Q: Which surface of the target does this binder cover? The target is a restriction endonuclease from Streptomyces, possibly just one domain of it, and the binder is a 72-residue minibinder. Here are the two chains we start from.
Target sequence: MTGTDTFEAVFDPDGRITGDLPPDRETHEQLVRAVLAWSDAAVLDADGFEQVGLLLSGAGHVVADDVRRYASRLGEDDGKRLFAEIVLGEAAGRLPRPSSTLRGVQNKARLLRSLYERLDRLIETAPEPSETPSA
Starting binder: MEEDLSDKKGLKKQLRDLMKKFRSAYDNGASNEALNALAKEAKKLIRALREIEDDDDSDVVFFIEFLVIFER

Predicted complex (target, then binder):
Amino acid sequence: MTGTDTFEAVFDPDGRITGDLPPDRETHEQLVRAVLAWSDAAVLDADGFEQVGLLLSGAGHVVADDVRRYASRLGEDDGKRLFAEIVLGEAAGRLPRPSSTLRGVQNKARLLRSLYERLDRLIETAPEPSETPSA
Amino acid sequence: MEEDLSDKKGLKKQLRDLMKKFRSAYDNGASNEALNALAKEAKKLIRALREIEDDDDSDVVFFIEFLVIFER
Repeated sequence: MTGTDTFEAVFDPDGRITGDLPPDRETHEQLVRAVLAWSDAAVLDADGFEQVGLLLSGAGHVVADDVRRYASRLGEDDGKRLFAEIVLGEAAGRLPRPSSTLRGVQNKARLLRSLYERLDRLIETAPEPSETPSA
Repeated sequence: MEEDLSDKKGLKKQLRDLMKKFRSAYDNGASNEALNALAKEAKKLIRALREIEDDDDSDVVFFIEFLVIFER
């Protein structure tokens, strides 16, 4: 096993970032579910929330890049593109900001979930290499 | 200190009104051009809200979750 946990999640032997769904989606979904289930604002201290927020921002950035790639294949007036741009705009503003509270981290978790939903909808529209070989 | 709460309340009302416009347009079979115009309005409104909302405010994220339901 390589030594860097965060790097390992991104760069460990898969290279899946370039192939399919965003890497570690199951891990990201587990994190989102755990974060949204927290109800005690003292479940972590501020440094702990910041670390969780950093993980969510990193995941969000990766998914947002994929969303933008798929959305850019659609015409500028396509509704799916415009809705993706709304979510991407919020991601651009929120993800770079540190989050040091439960509520801030939960907002990032909801945004990450919305980014995955956007990505799923865009992938259903775009040709899949294995499912819809329109070429 | 009480950072532009009246501006924030006004913008949040506009966001709720825009949600109603989206639902009405969708229910009435509005054209893609009409829905796109509403989406462009949403982009502007959400940017304005972000300049005065705290990281803890959930209104924009809620709106985004709402829009996913109506996506075509």

A: It covers a patch made mostly of target helices, plus a loop. One part is greasy: Leu82, Phe83, Ile86 and Val87. Around it sit acids (Asp77, Glu85, Glu90, Glu117) and many basic residues (Lys80, Arg94, Arg103, Arg110, Arg113, Arg118, Arg121). The loop adds polar Ser99, Ser100 and Thr101. The binder answers with its helix 2 over the greasy part, an acidic loop at residues 53 to 57 near Arg94 and Asn107, and helix 3 alongside both. All structures and binding outcomes discussed here are computed, not measured.

Q: First round, on the starting design: Val61Pro, Ile64Met, Glu65Arg and Leu67Gly, all in helix 3. Does this variant enhance binding to the target?

A: No, it is predicted to reduce binding by a large margin. In the starting design, Val61 touches the target's Arg94 and Arg110, Ile64 sits against Ile86, Val87 and Glu90, Glu65 pairs with Arg113, and Leu67 meets Ile86. The model can't place the variant reliably, so its new contacts can't be read. Proline and glycine both tend to disturb helices, which may contribute, but the four mutations are not separated. The starting design remains the working design.

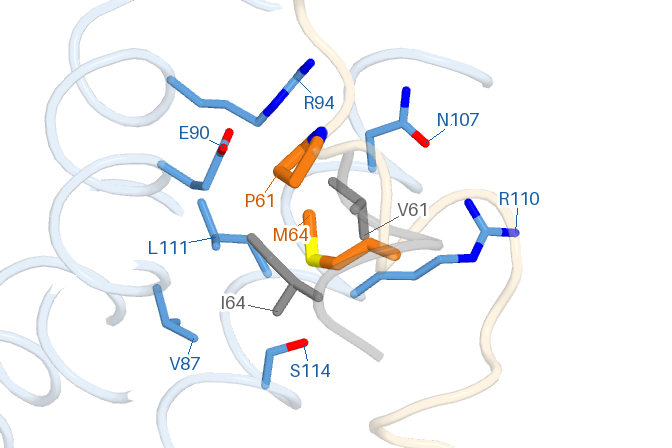
Val61Pro and Ile64Met near target residues Val87, Glu90, Arg94, Asn107, Arg110, Leu111 and Ser114, with the old side chains gray, the new ones orange and the target blue. Dashes in these pictures mark polar contacts in a single prediction; some don't hold up in repeat predictions, and the text doesn't count them.

Q: Next, Asn32Ser and Arg50Pro, both in helix 2. Is the pair tolerated without loss of affinity?

A: No, a large loss of affinity is predicted. Asn32 has no steady contact with the target. Arg50 does: its side chain hydrogen-bonds to the backbone of Gly89 and lies against Gly89 and Gly93. The variant gets no dependable pose. Proline lacks arginine's hydrogen-bonding side chain, a likely part of the problem. The working design is unchanged.

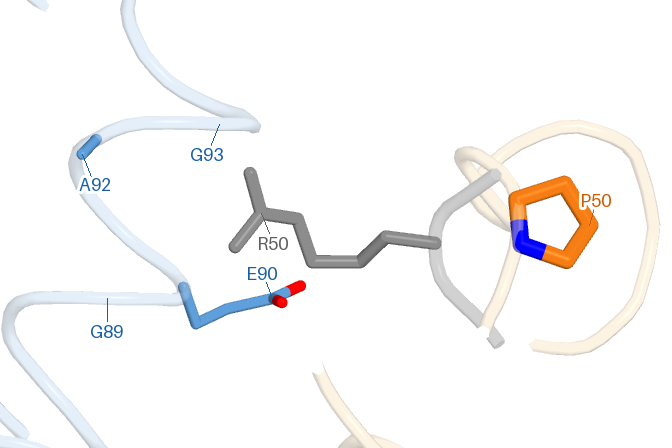
Arg50Pro, with the variant laid onto the earlier design's pose, near target residues Gly89, Glu90, Ala92 and Gly93.

Q: What happens to binding when the binder carries Leu5Lys, in helix 1, together with Arg50Pro?

A: Binding probably deteriorates, and again by a lot. Leu5 makes no steady contact with the target, while Arg50 has the Gly89 and Gly93 contacts just described. The predicted placement is too uncertain to interpret. Arg50Pro has now appeared in two steep predicted losses with different partners, which casts suspicion on it without proving its share. Neither mutation is kept.

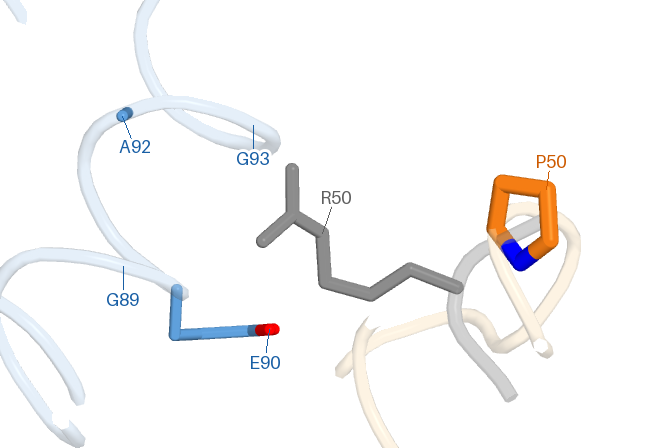
Arg50Pro, with the variant laid onto the earlier design's pose, near target residues Gly89, Glu90, Ala92 and Gly93.

Q: Suppose someone swapped in Ala39Gly and Ala42Ile in helix 2, with Glu53Lys and Asp56Glu in the loop. Would that be an upgrade?

A: No, a marked downgrade by prediction. Gly39 loses Ala39's contact with the target's Leu82 and Phe83, and the slight contacts of residues 42 and 53 disappear. Yet Glu56 still bonds with Thr101 and adds Ser99 and the backbone of Ser100. Asp57 gains Thr101 and Arg103, while Asp55 gives up its backbone bond to Arg94 and its bond to Ser99. Glycine has no side chain to cover the greasy patch, which fits the direction, but the contacts don't explain so large a drop. The working design stands.

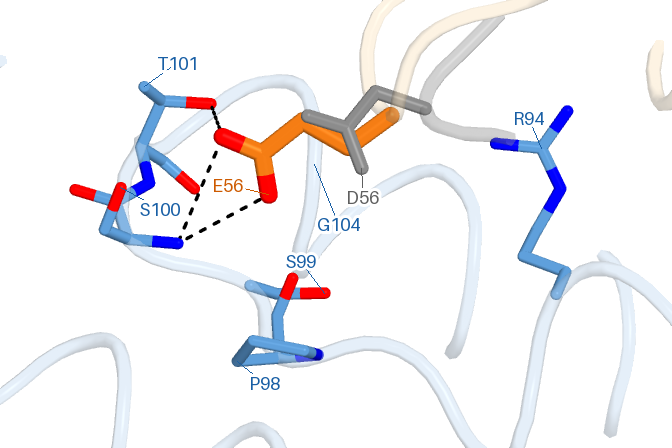
Asp56Glu, with the old binder laid onto the new pose, near target residues Arg94, Pro98, Ser99, Ser100, Thr101 and Gly104.

Q: With Arg50Lys, Asp57Gly, Glu65Lys and Val68Ala together, does the binder become less sticky toward the target?

A: Yes, much less sticky, according to the predictions. Before the change, Arg50 holds the Gly89 backbone, the backbone of Asp57 bonds with Arg94 and Asn107, Glu65 pairs with Arg113, and Val68 touches Glu117. No reliable pose emerges afterward. Glu65Lys puts a positive charge where an acid faced arginine, so repulsion is one plausible cause among four mutations. The set is dropped.

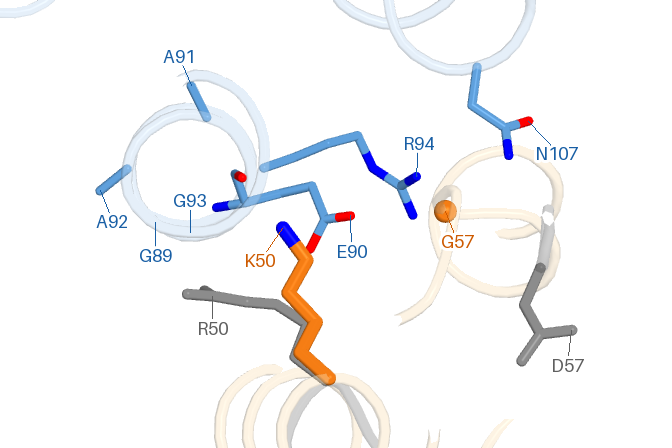
Arg50Lys and Asp57Gly, with the variant laid onto the earlier design's pose, near target residues Gly89, Glu90, Ala91, Ala92, Gly93, Arg94 and Asn107.

Q: Rank Asp57Ala plus Glu71Met against the working design. Which binds the target more strongly?

A: The working design, by a wide predicted margin. Ala57 keeps its backbone bond to Asn107 but loses the one to Arg94. At the far end of helix 3, Glu71 forms salt bridges with Lys80 and Arg118. Met71 still touches Phe83 and makes a backbone bond to Arg118, but those salt bridges are gone. Methionine carries no charge to offer these basic residues, a reasonable partial explanation. The two effects can't be divided, and neither mutation is carried forward.

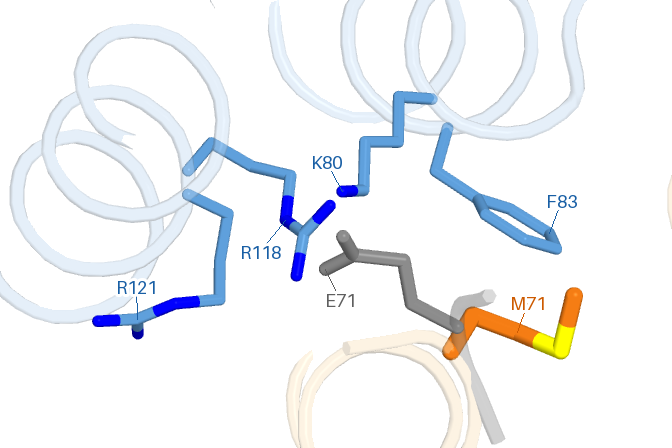
Glu71Met near target residues Lys80, Phe83, Arg118 and Arg121.

Q: Does combining Arg50Lys with Val61Leu enhance binding?

A: No, it is expected to reduce binding sharply. Arg50 starts with its Gly89 and Gly93 contacts, and Val61 rests against Arg94 and Arg110. The variant's pose is not trustworthy, so nothing can be said about where Lys50 or Leu61 ends up. Lysine keeps the positive charge but has fewer hydrogen-bonding groups than arginine, which may matter at the Gly89 backbone. The working design is still the starting one.

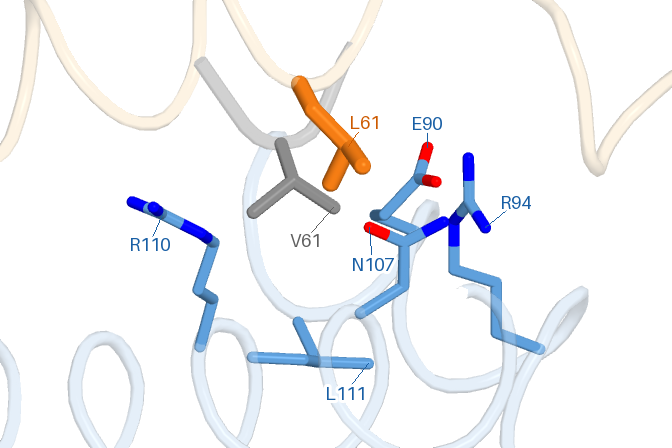
Val61Leu near target residues Glu90, Arg94, Asn107, Arg110 and Leu111.

Q: Are Ala39Leu, Lys43Tyr, Asp56Tyr and Ile64Leu tolerated together without loss of affinity?

A: No, a heavy loss of affinity is predicted. Originally Ala39 fits against Leu82 and Phe83, Lys43 forms a salt bridge with Glu85, Asp56 bonds with Thr101 and the Gly104 backbone, and Ile64 sits among Ile86, Val87 and Glu90. The model finds no believable arrangement for the replacements. Tyrosine can't supply the charge of either Lys43 or Asp56, a possible factor, though the four changes remain tangled. All are set aside.

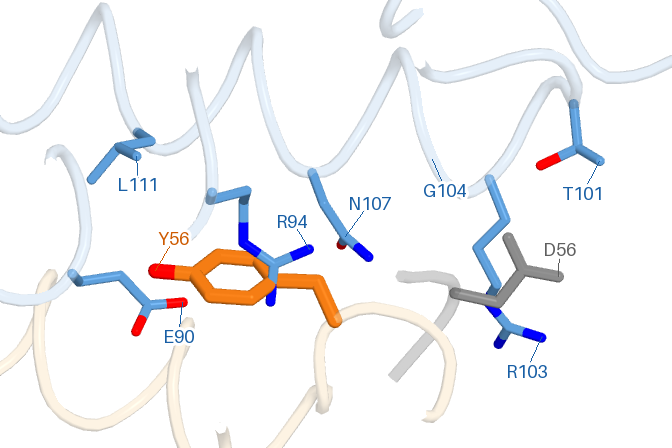
Asp56Tyr, with the variant laid onto the earlier design's pose, near target residues Glu90, Arg94, Thr101, Arg103, Gly104, Asn107 and Leu111.

Q: What happens to binding when the binder carries Asp55Tyr in the loop and Leu67Phe in helix 3?

A: Binding probably deteriorates, plainly though less drastically than in the rounds so far. Asp55 has a salt bridge with Arg94, a bond to Ser99, and backbone bonds to Arg94 and Asn107. Tyr55 keeps only the Arg94 backbone bond, while spreading over Gly93, Arg94 and Arg97. Phe67 moves from Ile86 to Phe83. Asp57 gains a salt bridge with Arg103, but Asp56 loses Thr101. An uncharged tyrosine can't replace the acid's pairing with arginine, which probably counts against it. The working design keeps Asp55 and Leu67.

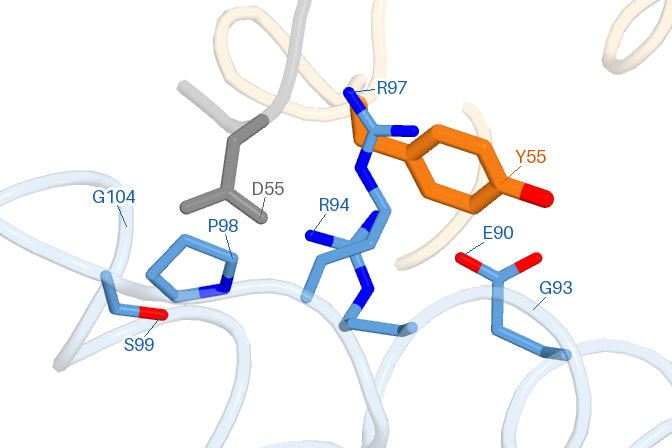
Asp55Tyr near target residues Glu90, Gly93, Arg94, Arg97, Pro98, Ser99 and Gly104.

Q: Suppose someone swapped in Lys40Arg, in helix 2, and Phe70Pro, near the end of helix 3. An upgrade?

A: No, a severe downgrade in the predictions. Arg40 touches Leu82, just as Lys40 did, and residue 70 has no steady target contact before or after. The losses appear in the loop: Asp55 gives up its bond to Ser99 and its backbone bonds to Arg94 and Asn107, while Asp56 gains a backbone bond to Arg94. Proline may disturb helix 3 from within, but the contacts alone don't establish that. Neither mutation is kept.

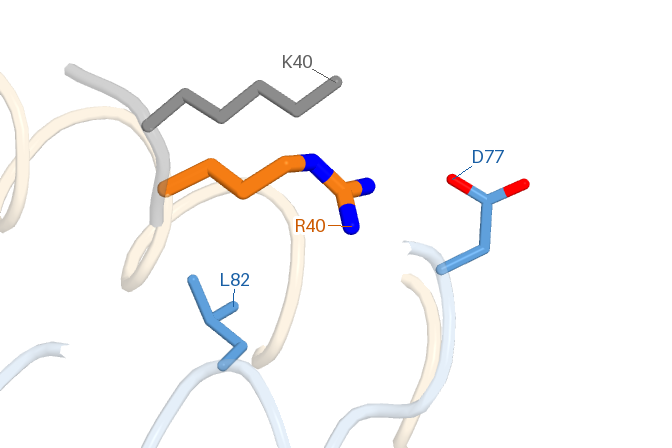
Lys40Arg near target residues Asp77 and Leu82.

Q: With Lys40Arg and Val61Ile together, does the binder become less sticky?

A: No, it becomes stickier: a clear predicted gain. Arg40 now forms a salt bridge with the target's Asp77 while still touching Leu82. Ile61 keeps Arg94 and Arg110 and adds Asn107 and Leu111. Nearby, Glu65 gains a salt bridge with Arg110. Isoleucine is larger than valine, which may explain its wider contact, but the pair's gain can't be split between them. Both mutations enter the working design.

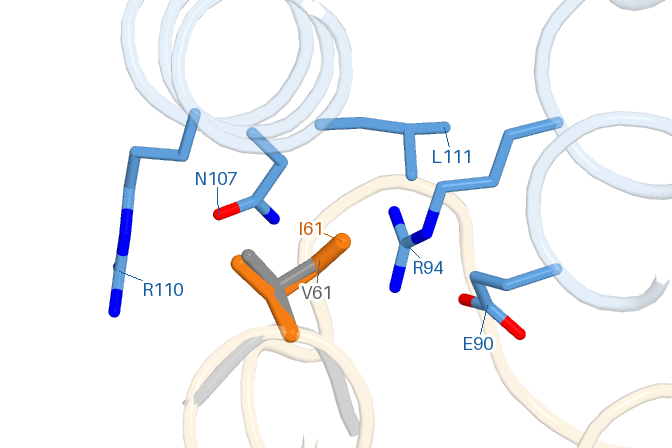
Val61Ile near target residues Glu90, Arg94, Asn107, Arg110 and Leu111.

Q: From that new baseline, rank Arg40Tyr, Ala42Asp, Lys43Arg and Ile46Arg, all in helix 2, against the working design. Which binds more strongly?

A: The working design, by a large predicted margin. It has Arg40 paired with Asp77 and Lys43 paired with Glu85, while Ala42 and Ile46 only graze the target around Ile86. The variant has no pose worth reading. Tyr40 has no positive charge to offer Asp77, which may be part of the loss, but three other mutations came with it. Arg40 and Lys43 stay.

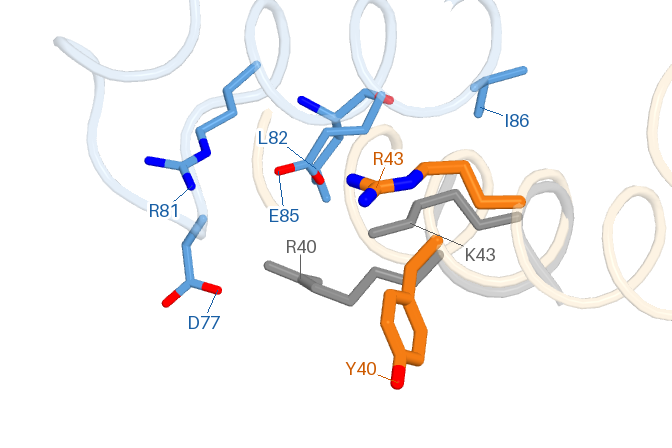
Lys43Arg and Arg40Tyr, with the variant laid onto the earlier design's pose, near target residues Asp77, Arg81, Leu82, Glu85 and Ile86.

Q: Does Arg47Asn in helix 2 with Val60Ile in helix 3 enhance binding?

A: No, binding is predicted to be essentially unaltered. Residue 47 has no steady target contact either way, and Ile60 rests on Glu90 as Val60 did. Around them, Arg50 gains a salt bridge with Glu90 but loses touch with Gly93, and Ile61 exchanges Asn107 for Glu90. Valine and isoleucine are both greasy and similar in shape, consistent with a level result. The working design is left as it was.

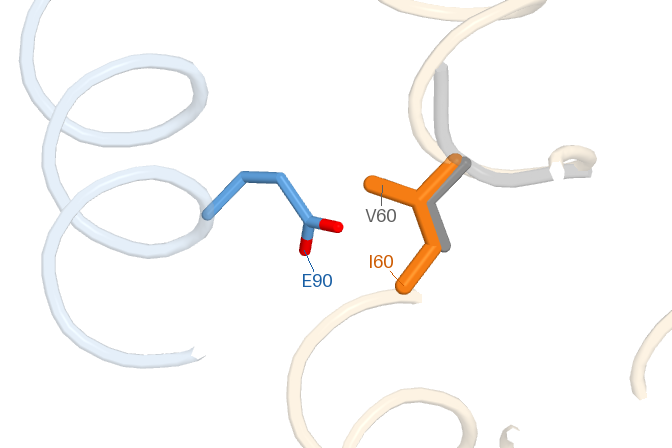
Val60Ile near target residue Glu90.

Q: Is Arg40Asn, paired with Val60Leu, tolerated without loss of affinity?

A: No, affinity is predicted to fall steeply. Asn40 still touches Leu82 but loses the salt bridge with Asp77, and Leu60 has only a faint contact with Glu90. Arg50 also loses its bond to the Gly89 backbone. New loop contacts, including a salt bridge from Asp54 to Arg97, don't make up for this in the prediction. Asparagine is neutral, so it can't pair with Asp77 as arginine does, a likely contributor. The working design keeps Arg40 and Val60.

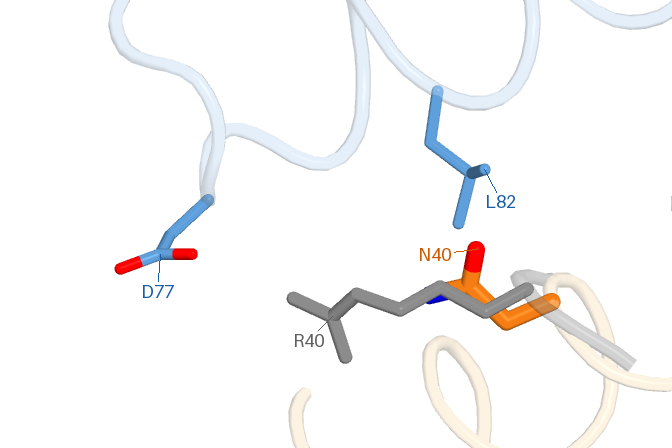
Arg40Asn near target residues Asp77 and Leu82.

Q: What happens to binding with Asp54Glu and Asp55Thr, side by side in the loop?

A: Binding probably deteriorates badly. Thr55 loses everything Asp55 had at Arg94, Ser99 and Asn107, keeping only a weak touch on Arg97. Glu54 gains a backbone bond to Arg97, and Arg50 gains a salt bridge with Glu90, but Glu53 loses its own with Arg94. Threonine has no negative charge for this basic region, which probably hurts. Both mutations are left out.

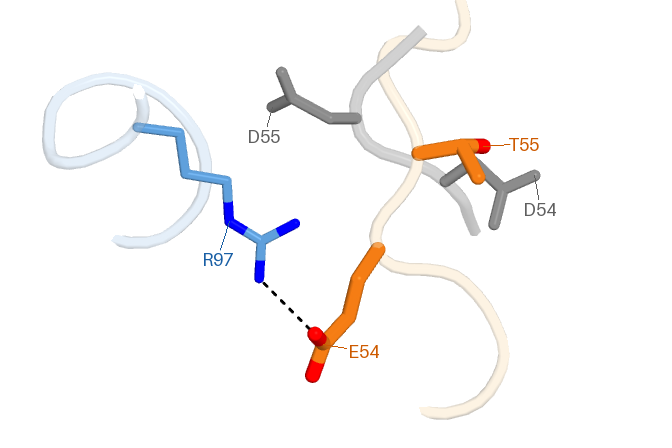
Asp55Thr and Asp54Glu, with the old binder laid onto the new pose, near target residue Arg97.

Q: Suppose someone swapped in Arg47Asn, Asp55Glu, Val60Ile and Phe70Leu. Would that be an upgrade?

A: Yes, a clear upgrade by prediction. Glu55 keeps the backbone bonds to Arg94 and Asn107. It gives up Asp55's salt bridge with Arg94 and bond to Ser99, but bonds with Ser100 and Thr101, both side chains and backbone, and touches Ser99 and Gly104. Ile60 stays on Glu90, and residues 47 and 70 still make no steady contact. Glutamate keeps the acid on a longer side chain, which may help it reach that loop. Since Arg47Asn and Val60Ile came out level as a pair, the gain seems to involve Asp55Glu, Phe70Leu or the combination. All four join the working design.

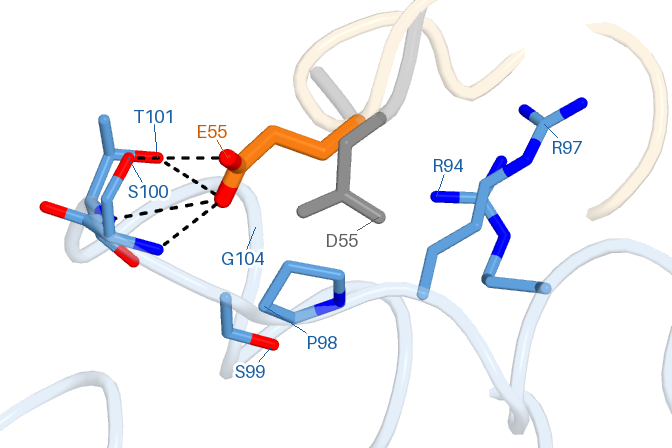
Asp55Glu near target residues Arg94, Arg97, Pro98, Ser99, Ser100, Thr101 and Gly104.

Q: Which design is best overall?

A: This last one, predicted to bind far better than the starting design. It carries Lys40Arg, Arg47Asn, Asp55Glu, Val60Ile, Val61Ile and Phe70Leu.
Final binder: MEEDLSDKKGLKKQLRDLMKKFRSAYDNGASNEALNALAREAKKLINALREIEDEDDSDIIFFIEFLVILER

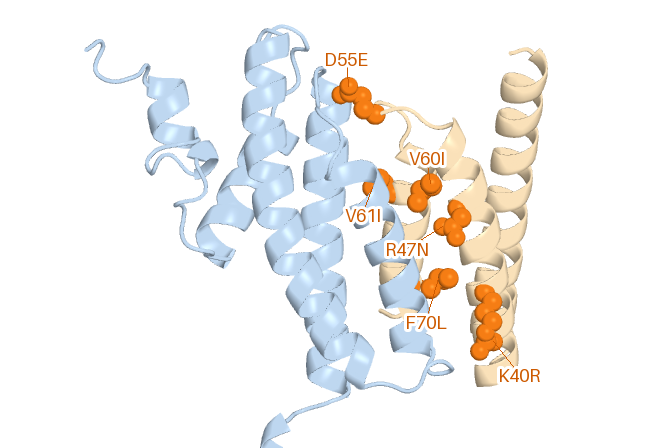
The whole final complex, target pale blue and binder pale orange, with the side chains that differ from the start as orange spheres.

Q: So what does this target want from a binder?

A: The predictions favor matching charge to charge around a greasy center. In helix 2, position 40 wants arginine for Asp77; tyrosine and asparagine both appear in losing sets. Lys43 suits Glu85, and Arg50 suits the Gly89 backbone and Glu90. Proline or lysine at 50 features in four large losses, always with company. Ala39 fits Leu82 and Phe83, and neither glycine nor leucine there came through well.

In the loop, position 55 wants an acid, with glutamate looking best; tyrosine and threonine both coincide with losses. Asp56 and Asp57 are best left alone, though no round tests either by itself. In helix 3, isoleucine suits 60, 61 and 64, where it meets Glu90 and its neighbors, though at 60 valine looks about as good. Leu67 serves the greasy patch, while Glu65 and Glu71 answer the basic residues.

What to avoid is proline within the helices, positive or neutral side chains where an acid faces arginine, and neutral ones where arginine meets Asp77. Most mutations were tried in groups, so these are leanings, not isolated effects.